Side-chain edits in a minibinder against a Vibrio recombinase family protein

This site on a Vibrio recombinase family protein sets hydrophobic helical surface beside loops and a strand that carry charges of both signs. A binder has to cover the nonpolar side chains while accommodating acidic and basic groups a short distance away. The binder here is a helical miniprotein of 92 residues.

Target sequence: MRYGYIVQDSDMGMQLRALDNAGYDQVFQGELSDVVSLLKSDDVLVVWRIDKLAATISGLEKALNDIHQAGASVELVFEKVNSSLGNESMLSQLIGIMKQVEKS

Starting binder sequence: MSKEEEIFEKLYKFIMKKVENPEFPDPDEVISKIQKLLKEFGIDEELLIALLKFVLRKLKEEGKEKFYLKVLRFVILAFKVLQELKEKEKED

Folding the sequences together gives this model.
Amino acid sequence: MRYGYIVQDSDMGMQLRALDNAGYDQVFQGELSDVVSLLKSDDVLVVWRIDKLAATISGLEKALNDIHQAGASVELVFEKVNSSLGNESMLSQLIGIMKQVEKS
Amino acid sequence: MSKEEEIFEKLYKFIMKKVENPEFPDPDEVISKIQKLLKEFGIDEELLIALLKFVLRKLKEEGKEKFYLKVLRFVILAFKVLQELKEKEKED
């Protein structure tokens, strides 16, 4: 199942337009943890941009971990990247670098 | 200023122009511009990681940490472009 996730902010119109173009079965607005709890193996969370998935680096890391623990993935429409499908090491590396810079 | 620093300053300004004033997304247009920049400056994965560190440190110095994830957006696109360029070179 493909769940569209949108954040209620000034970009809602752009988020909805992007998700409509990408395609989804159901759209969800609200707390990310609620939609993540619905995810099953091979489900896809469809999000416009990576910065709509979380506000902080640690929040992003947790979100990706929780999604992947369910056997699901995130499709980032703008970035044209799925969080799995051979991209896990790249995303983990980039998050690691960002955490390293935050500490310094 | 070294040539690498000049390149990184140009790329920083491009990234921040898009991040601070986000337009309606047309990722194909952004990907095309990234392709040109990566080829023009001969940027590989190591240089892209160095660029990320440069941009993040600059944001931290300017008190703009809230843009970290918005910048990650462009770095992910750039990694994807590099992977596609490597795959095309293999086919040729």

All structures and changes in binding are computed, not measured. Each variant is built on and compared with the reference, the best design so far, and its edits carry forward only if it becomes the new reference.

Binding-wise, the variant with P22G, R73D, I76S and F79K is predicted to be severely impaired. No reliable bound structure emerges, so only the old contacts offer clues. On binder helix 4, Ile76 and Phe79 cover target Ile50, Val81, Met90, Leu91 and Leu94, a patch that polar replacements plausibly suit poorly. The new Asp73 could also repel target Glu79.

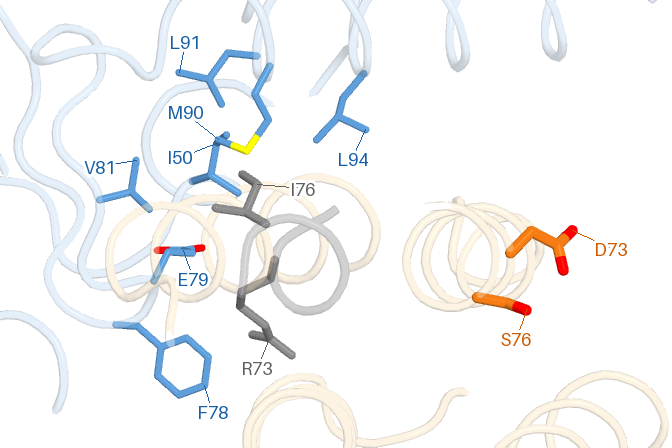
R73D and I76S, laid onto the reference pose near target Glu79, Val81 and Leu91, with old side chains gray, new ones orange and target residues blue. Here and below, any dashes link polar atoms that lie close in one sampled model; the text follows the consensus of the predictions, so the two can differ.

Together, D28T, K53R, L69D and L77Q make the binder bind far worse in the prediction. The variant cannot be placed with confidence. Binder Leu69 normally rests against target Asp51 and the stretch from Ala54 to Ile57, so aspartate would put a charge beside an acid and nonpolar side chains. The edits also remove binder Asp28, a salt-bridge partner of target Lys80.

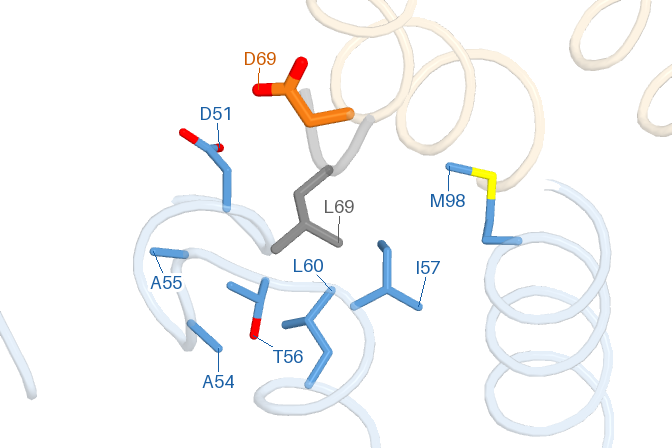
L69D beside target Asp51, Ala54 and Ile57.

One would expect the variant with F24L, L72F, R73L and I76L to bind more weakly than the reference. Binder Phe72 reaches further than leucine, adding target Leu60 and Ile95, but binder Leu76 loses target Ile50 and Val81. The salt bridge from binder Lys70 to target Asp51 also disappears. All the replacements are hydrophobic, which suggests that shape matters too.

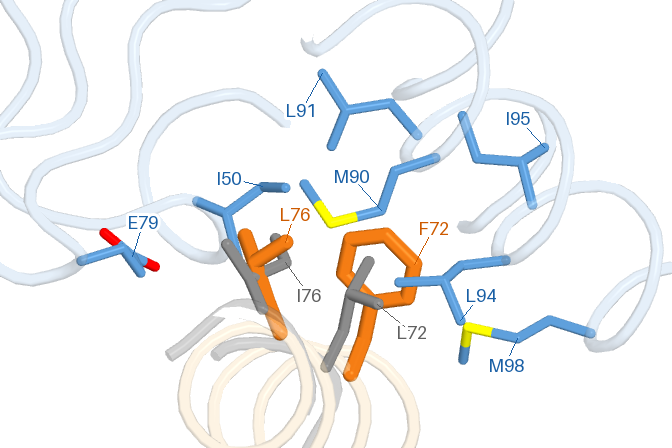
I76L and L72F among target Ile50, Leu91, Leu94 and Ile95.

Consider F24W, Y68D, L72A and K80D. They are predicted to hurt binding badly, and the model finds no convincing complex. In the reference, binder Tyr68 and Leu72 cover target Ile50, Ile57, Leu94 and Met98. Aspartate and alanine would cover less of this surface, and the new Asp68 might repel target Glu102.

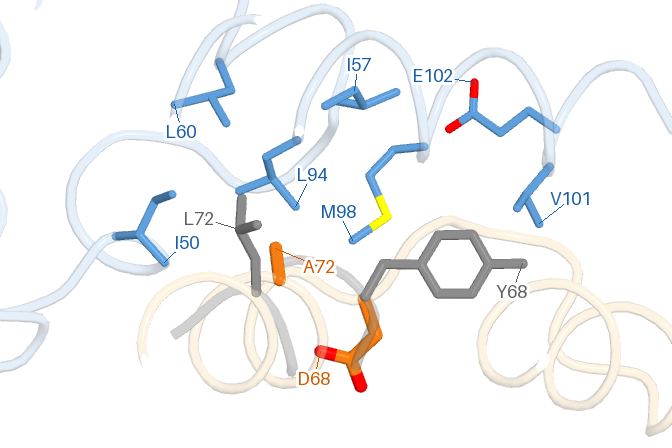
L72A and Y68D near target Ile57, Leu94, Met98 and Glu102.

The predicted consequence of P27M, K53V, L72W and I76N is greatly weakened binding. With no trustworthy pose, the cause is uncertain. Asparagine at binder position 76 would bring an amide against target Val81 and Leu91, whose side chains offer it no hydrogen bonds, while tryptophan adds bulk one helical turn away.

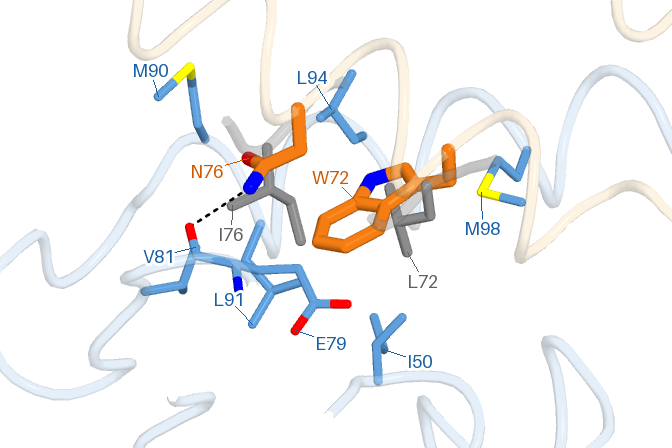
L72W and I76N near target Ile50, Val81, Leu91 and Leu94.

In computed binding, the variant with P25I, L56I, F79G and K80L is essentially unchanged. Binder Gly79 gives up target Leu94 and only grazes Met90, but binder Leu80 now meets that methionine. Binder Ile25 settles against target Phe78, and binder Leu52 gains target Leu94 and Met98. These gains may offset the missing aromatic ring.

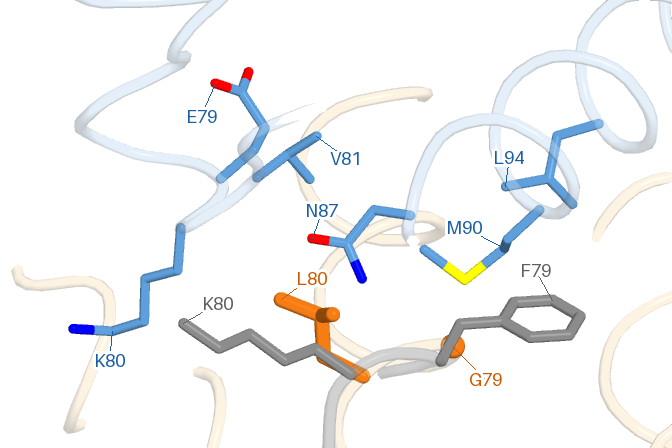
K80L and F79G beside target Lys80, Met90 and Leu94.

F24L and L77F make the binder bind worse, according to the model. Binder loop residue 24 leaves target Met14 and merely brushes Arg49, while binder Phe77 keeps leucine's target partners, Phe78 and Glu79. The lost loop contact may contribute, as may a broken salt bridge between binder Lys70 and target Asp51.

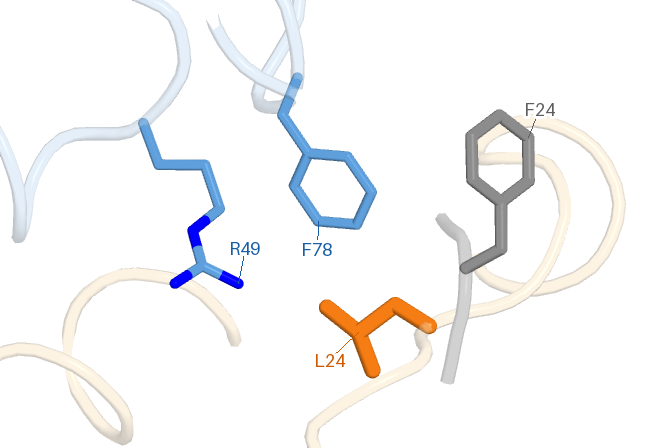
F24L near target Arg49 and Phe78, with the old binder laid onto the new pose.

One would expect I49V with L72W to give a weaker binder than the reference. Binder Val49 still touches target Ile97. Binder Trp72 adds target Leu60 and Ile95, but its neighbour Ile76 loses target Ile50 and Leu91. The large ring seems to make its contacts at the expense of the next turn of helix 4.

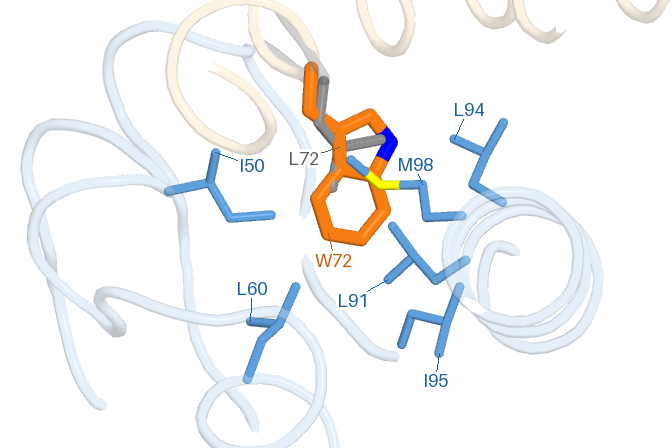
L72W among target Ile50, Leu60, Leu94 and Ile95.

Take P25K, P27R, L56A and R73S. They are predicted to help binding greatly, and this variant becomes the reference. Binder Ser73 hydrogen-bonds to target Glu79 and removes a positive charge from beside target Arg49. Where proline made little contact, binder Lys25 forms a salt bridge with target Asp11 and lies against Met14 and Trp48. Binder Arg27 hydrogen-bonds to the backbone of target Val77, and binder Ala56 retains target Met98 and Val101. Target Lys80 switches its salt bridge from binder Asp28 to Glu84. Better polar pairing is a likely explanation, though no single edit can be credited.

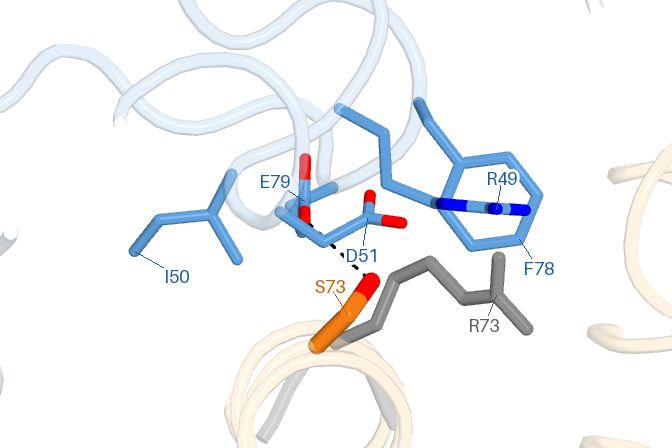
R73S beside target Arg49, Phe78 and Glu79.

The modelled consequence of F24D, R27V, Y68H and L77W is weakened binding. Binder Asp24 gains a salt bridge to target Arg17, but abandons Arg49 and Phe78, phenylalanine's target partners in this reference. Binder Val27 cannot make arginine's hydrogen bond, and His68 keeps target Met98 while losing Ile57 and Glu102. The new ion pair apparently does not repay these losses.

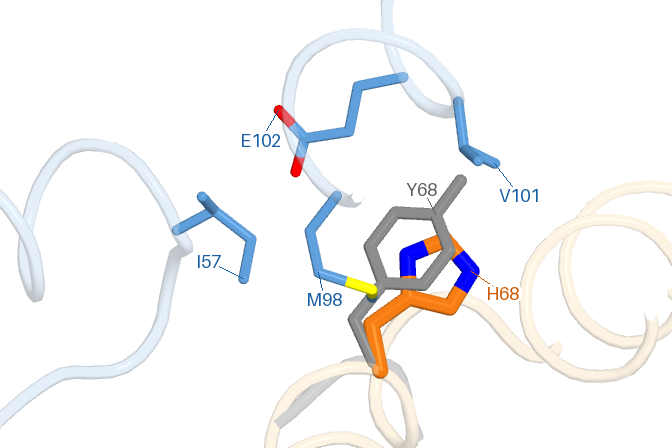
Y68H near target Ile57, Met98 and Glu102.

Binding-wise, the variant with F24W, L69D, L77M and K80S is predicted to be impaired. Binder Asp69 sits close to the like charge of target Asp51 and loses leucine's contacts with target Ala54 through Ile57 and Leu60. Binder Trp24 also loses the backbone hydrogen bond to target Arg49. Repulsion and reduced packing could both contribute.

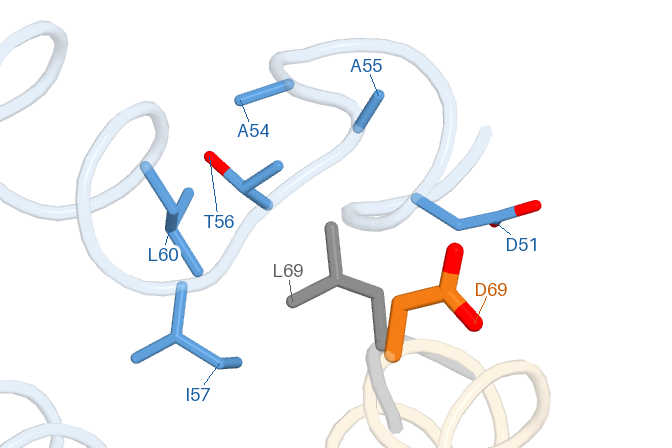
L69D near target Asp51, Ile57 and Leu60.

I76L and F79R make the binder bind worse in the prediction. Binder Leu76 trades target Val81 for Leu94, while binder Arg79 leaves that leucine and keeps only target Met90. Isoleucine's branching may fit better at position 76, or arginine's charge may be costly beside the nonpolar target helix.

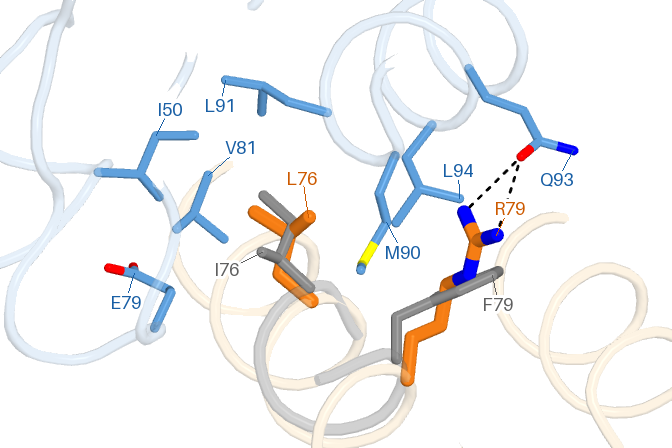
I76L and F79R near target Val81, Met90, Leu91 and Leu94.

One would expect the variant with K53I and L72Y to bind far more weakly. Binder Ile53 stays on target Ile97. Binder Tyr72 adds target Ile50, Leu60 and Ile95 and hydrogen-bonds to the backbone of Leu91. Further along the helix, however, binder Ile76 loses target Val81 and binder Glu84 loses its salt bridge. As with tryptophan, the ring may disturb how helix 4 sits.

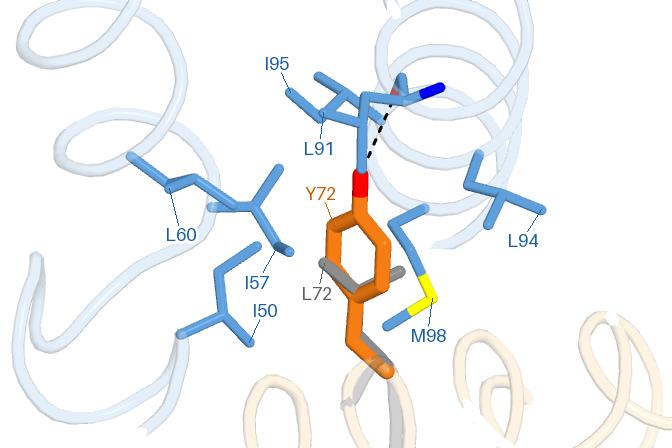
L72Y among target Ile50, Leu60, Leu91 and Ile95.

Consider R27Y and K70N. They leave predicted binding about the same. Binder Tyr27 exchanges the hydrogen bond to target Val77 for one to Trp48, and rests against Trp48 and Phe78. Binder Asn70 gives up the salt bridge to target Asp51. Either that bridge contributes little or the new aromatic contact compensates.

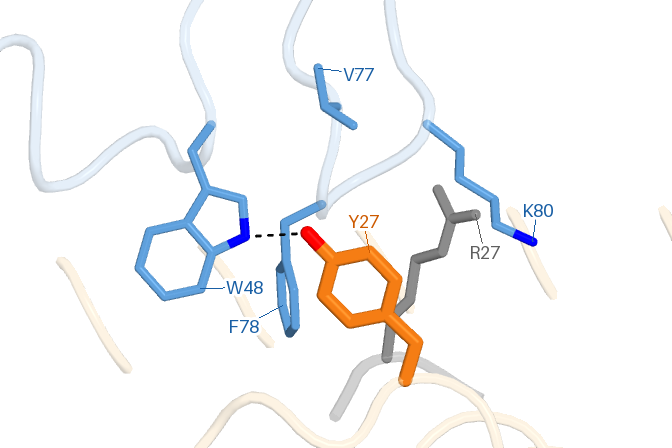
R27Y beside target Trp48, Val77 and Phe78.

The computed consequence of F24L and E84K is weakened binding. Binder Leu24 keeps target Phe78 but loses both packing and the backbone hydrogen bond with Arg49. Reversing the charge at binder position 84 removes the salt bridge to target Lys80 and leaves no lasting contact. Either loss could be responsible.

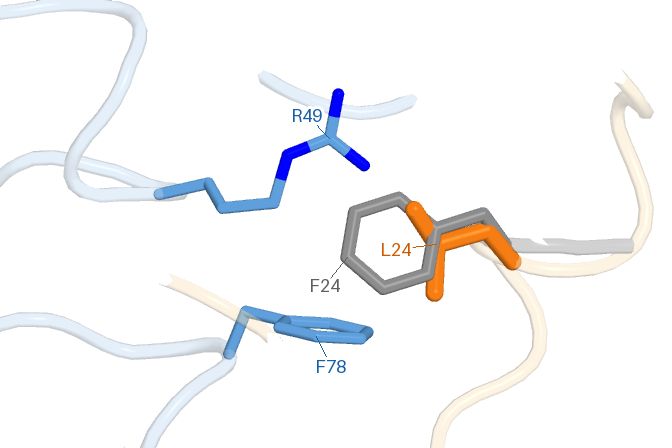
F24L beside target Arg49 and Phe78.

In modelled binding, the variant with L69M and E84K is impaired. Binder Met69 touches the same target residues as leucine, whereas binder Lys84 again cannot pair with target Lys80. Both variants containing E84K fall behind, which casts suspicion on the charge reversal without isolating it.

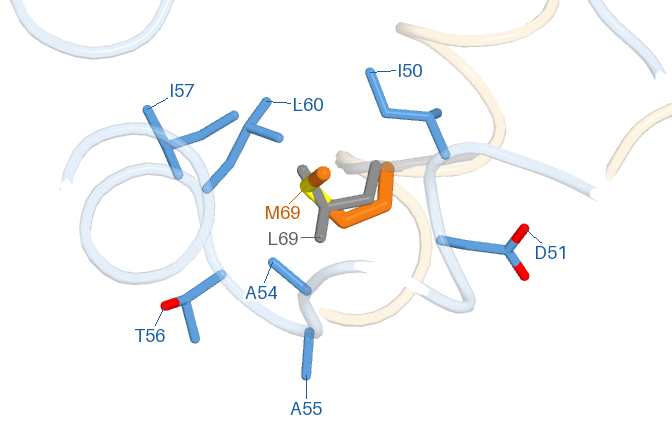
L69M near target Asp51, Ala54, Ile57 and Leu60.

R27L and L69Y are predicted to make the binder bind worse. Binder Tyr69 adds hydrogen bonds to the backbone of target Ala54 and Thr56. Binder Leu27, however, loses target Val77 and Lys80, and in the nearby loop, Phe24 and Lys25 stop packing against target Arg49 and Trp48, respectively. Loosening this region may outweigh the tyrosine's gains.

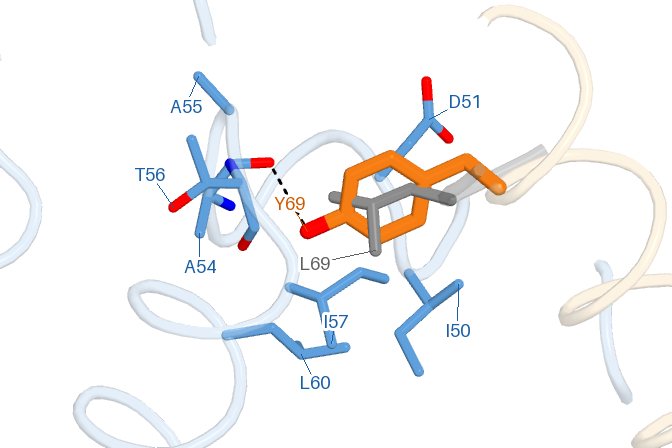
L69Y beside target Ile50, Ala54 and Thr56.

One would expect the variant with G42K and L69M to bind more tightly, and it becomes the reference. Binder loop residue 42 has no stable target contact before or after, and Met69 keeps leucine's partners. Binder Ile49 gains target Gln93, while binder Tyr68 and Lys70 lose packing against target Ile57 and Asp51, respectively. These contacts do not explain the gain or show which edit supplies it.

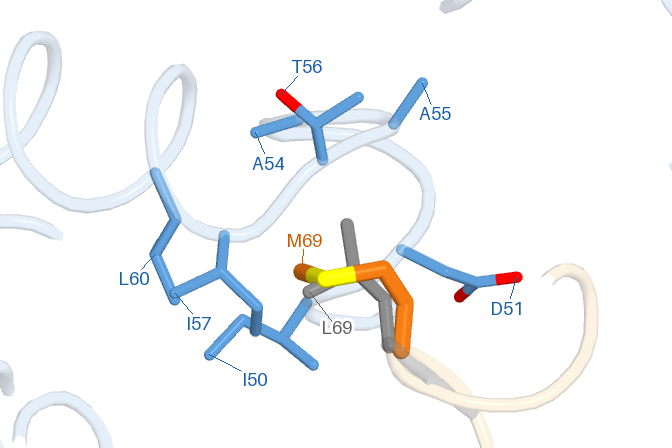
L69M beside target Asp51, Thr56, Ile57 and Leu60.

Take K60Y and S73W. They are predicted to hurt binding severely. Binder Lys60 hydrogen-bonds to the backbone of target Val101, Glu102 and Ser104, at a helix end where exposed carbonyls suit a positive charge, and tyrosine makes only glancing contact there. Binder Trp73 gains target Phe78 but forfeits the hydrogen bond to Glu79. Binder Phe24 also stops packing against target Arg49 and Phe78, perhaps crowded out by the tryptophan.

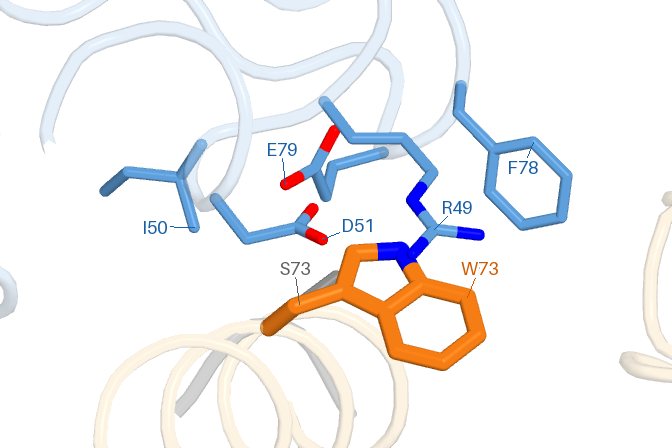
S73W beside target Arg49, Phe78 and Glu79.

The best design overall carries P25K, P27R, G42K, L56A, L69M and R73S. Its interface is modelled with confidence, and it is predicted to bind far better than the starting design.

Final binder sequence: MSKEEEIFEKLYKFIMKKVENPEFKDRDEVISKIQKLLKEFKIDEELLIALLKFVARKLKEEGKEKFYMKVLSFVILAFKVLQELKEKEKED

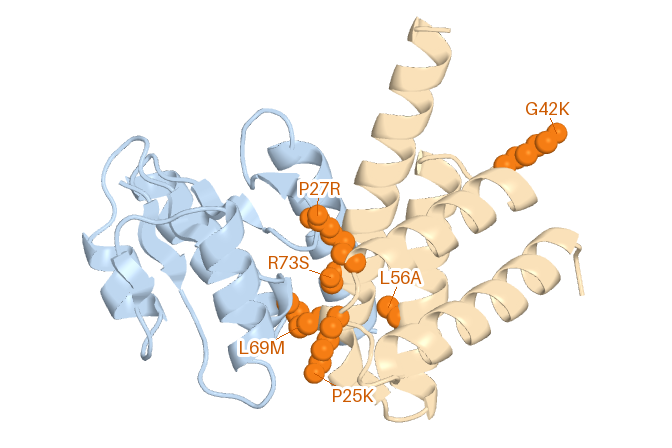
The whole final complex, with the target pale blue, the binder pale orange and side chains that differ from the start as orange spheres.

The predictions favor a hydrophobic centre of moderately sized side chains with well-matched polar groups around it, although edits always come in combination and each positional preference is an inference. On binder helix 4, Tyr68, Met69 or Leu69, Leu72 and Ile76 cover target Ile57, Leu60, Val81, Leu91, Leu94 and Met98, while binder Leu77 lies on target Phe78. On helix 3, binder Ile49, Leu52 and Ala56 extend this cover over target Ile97 and Val101.

At the rim, the predictions favor binder Phe24 against target Arg49 and Phe78, binder Lys25 beside target Asp11, and a hydrogen-bonding arginine or tyrosine at binder position 27. They also favor a small, neutral binder Ser73 beside target Glu79, binder Lys60 at the end of the target's last helix, and binder Glu84 opposite target Lys80.

The binder changes they disfavor are aromatic rings or alanine at 72, leucine or polar residues at 76, aspartate at 68, 69 or 73, bulky residues at 73, positive charge at 79 or 84, and replacement of Phe24. Extra contacts at one position are a poor guide to predicted binding when neighbouring residues lose theirs.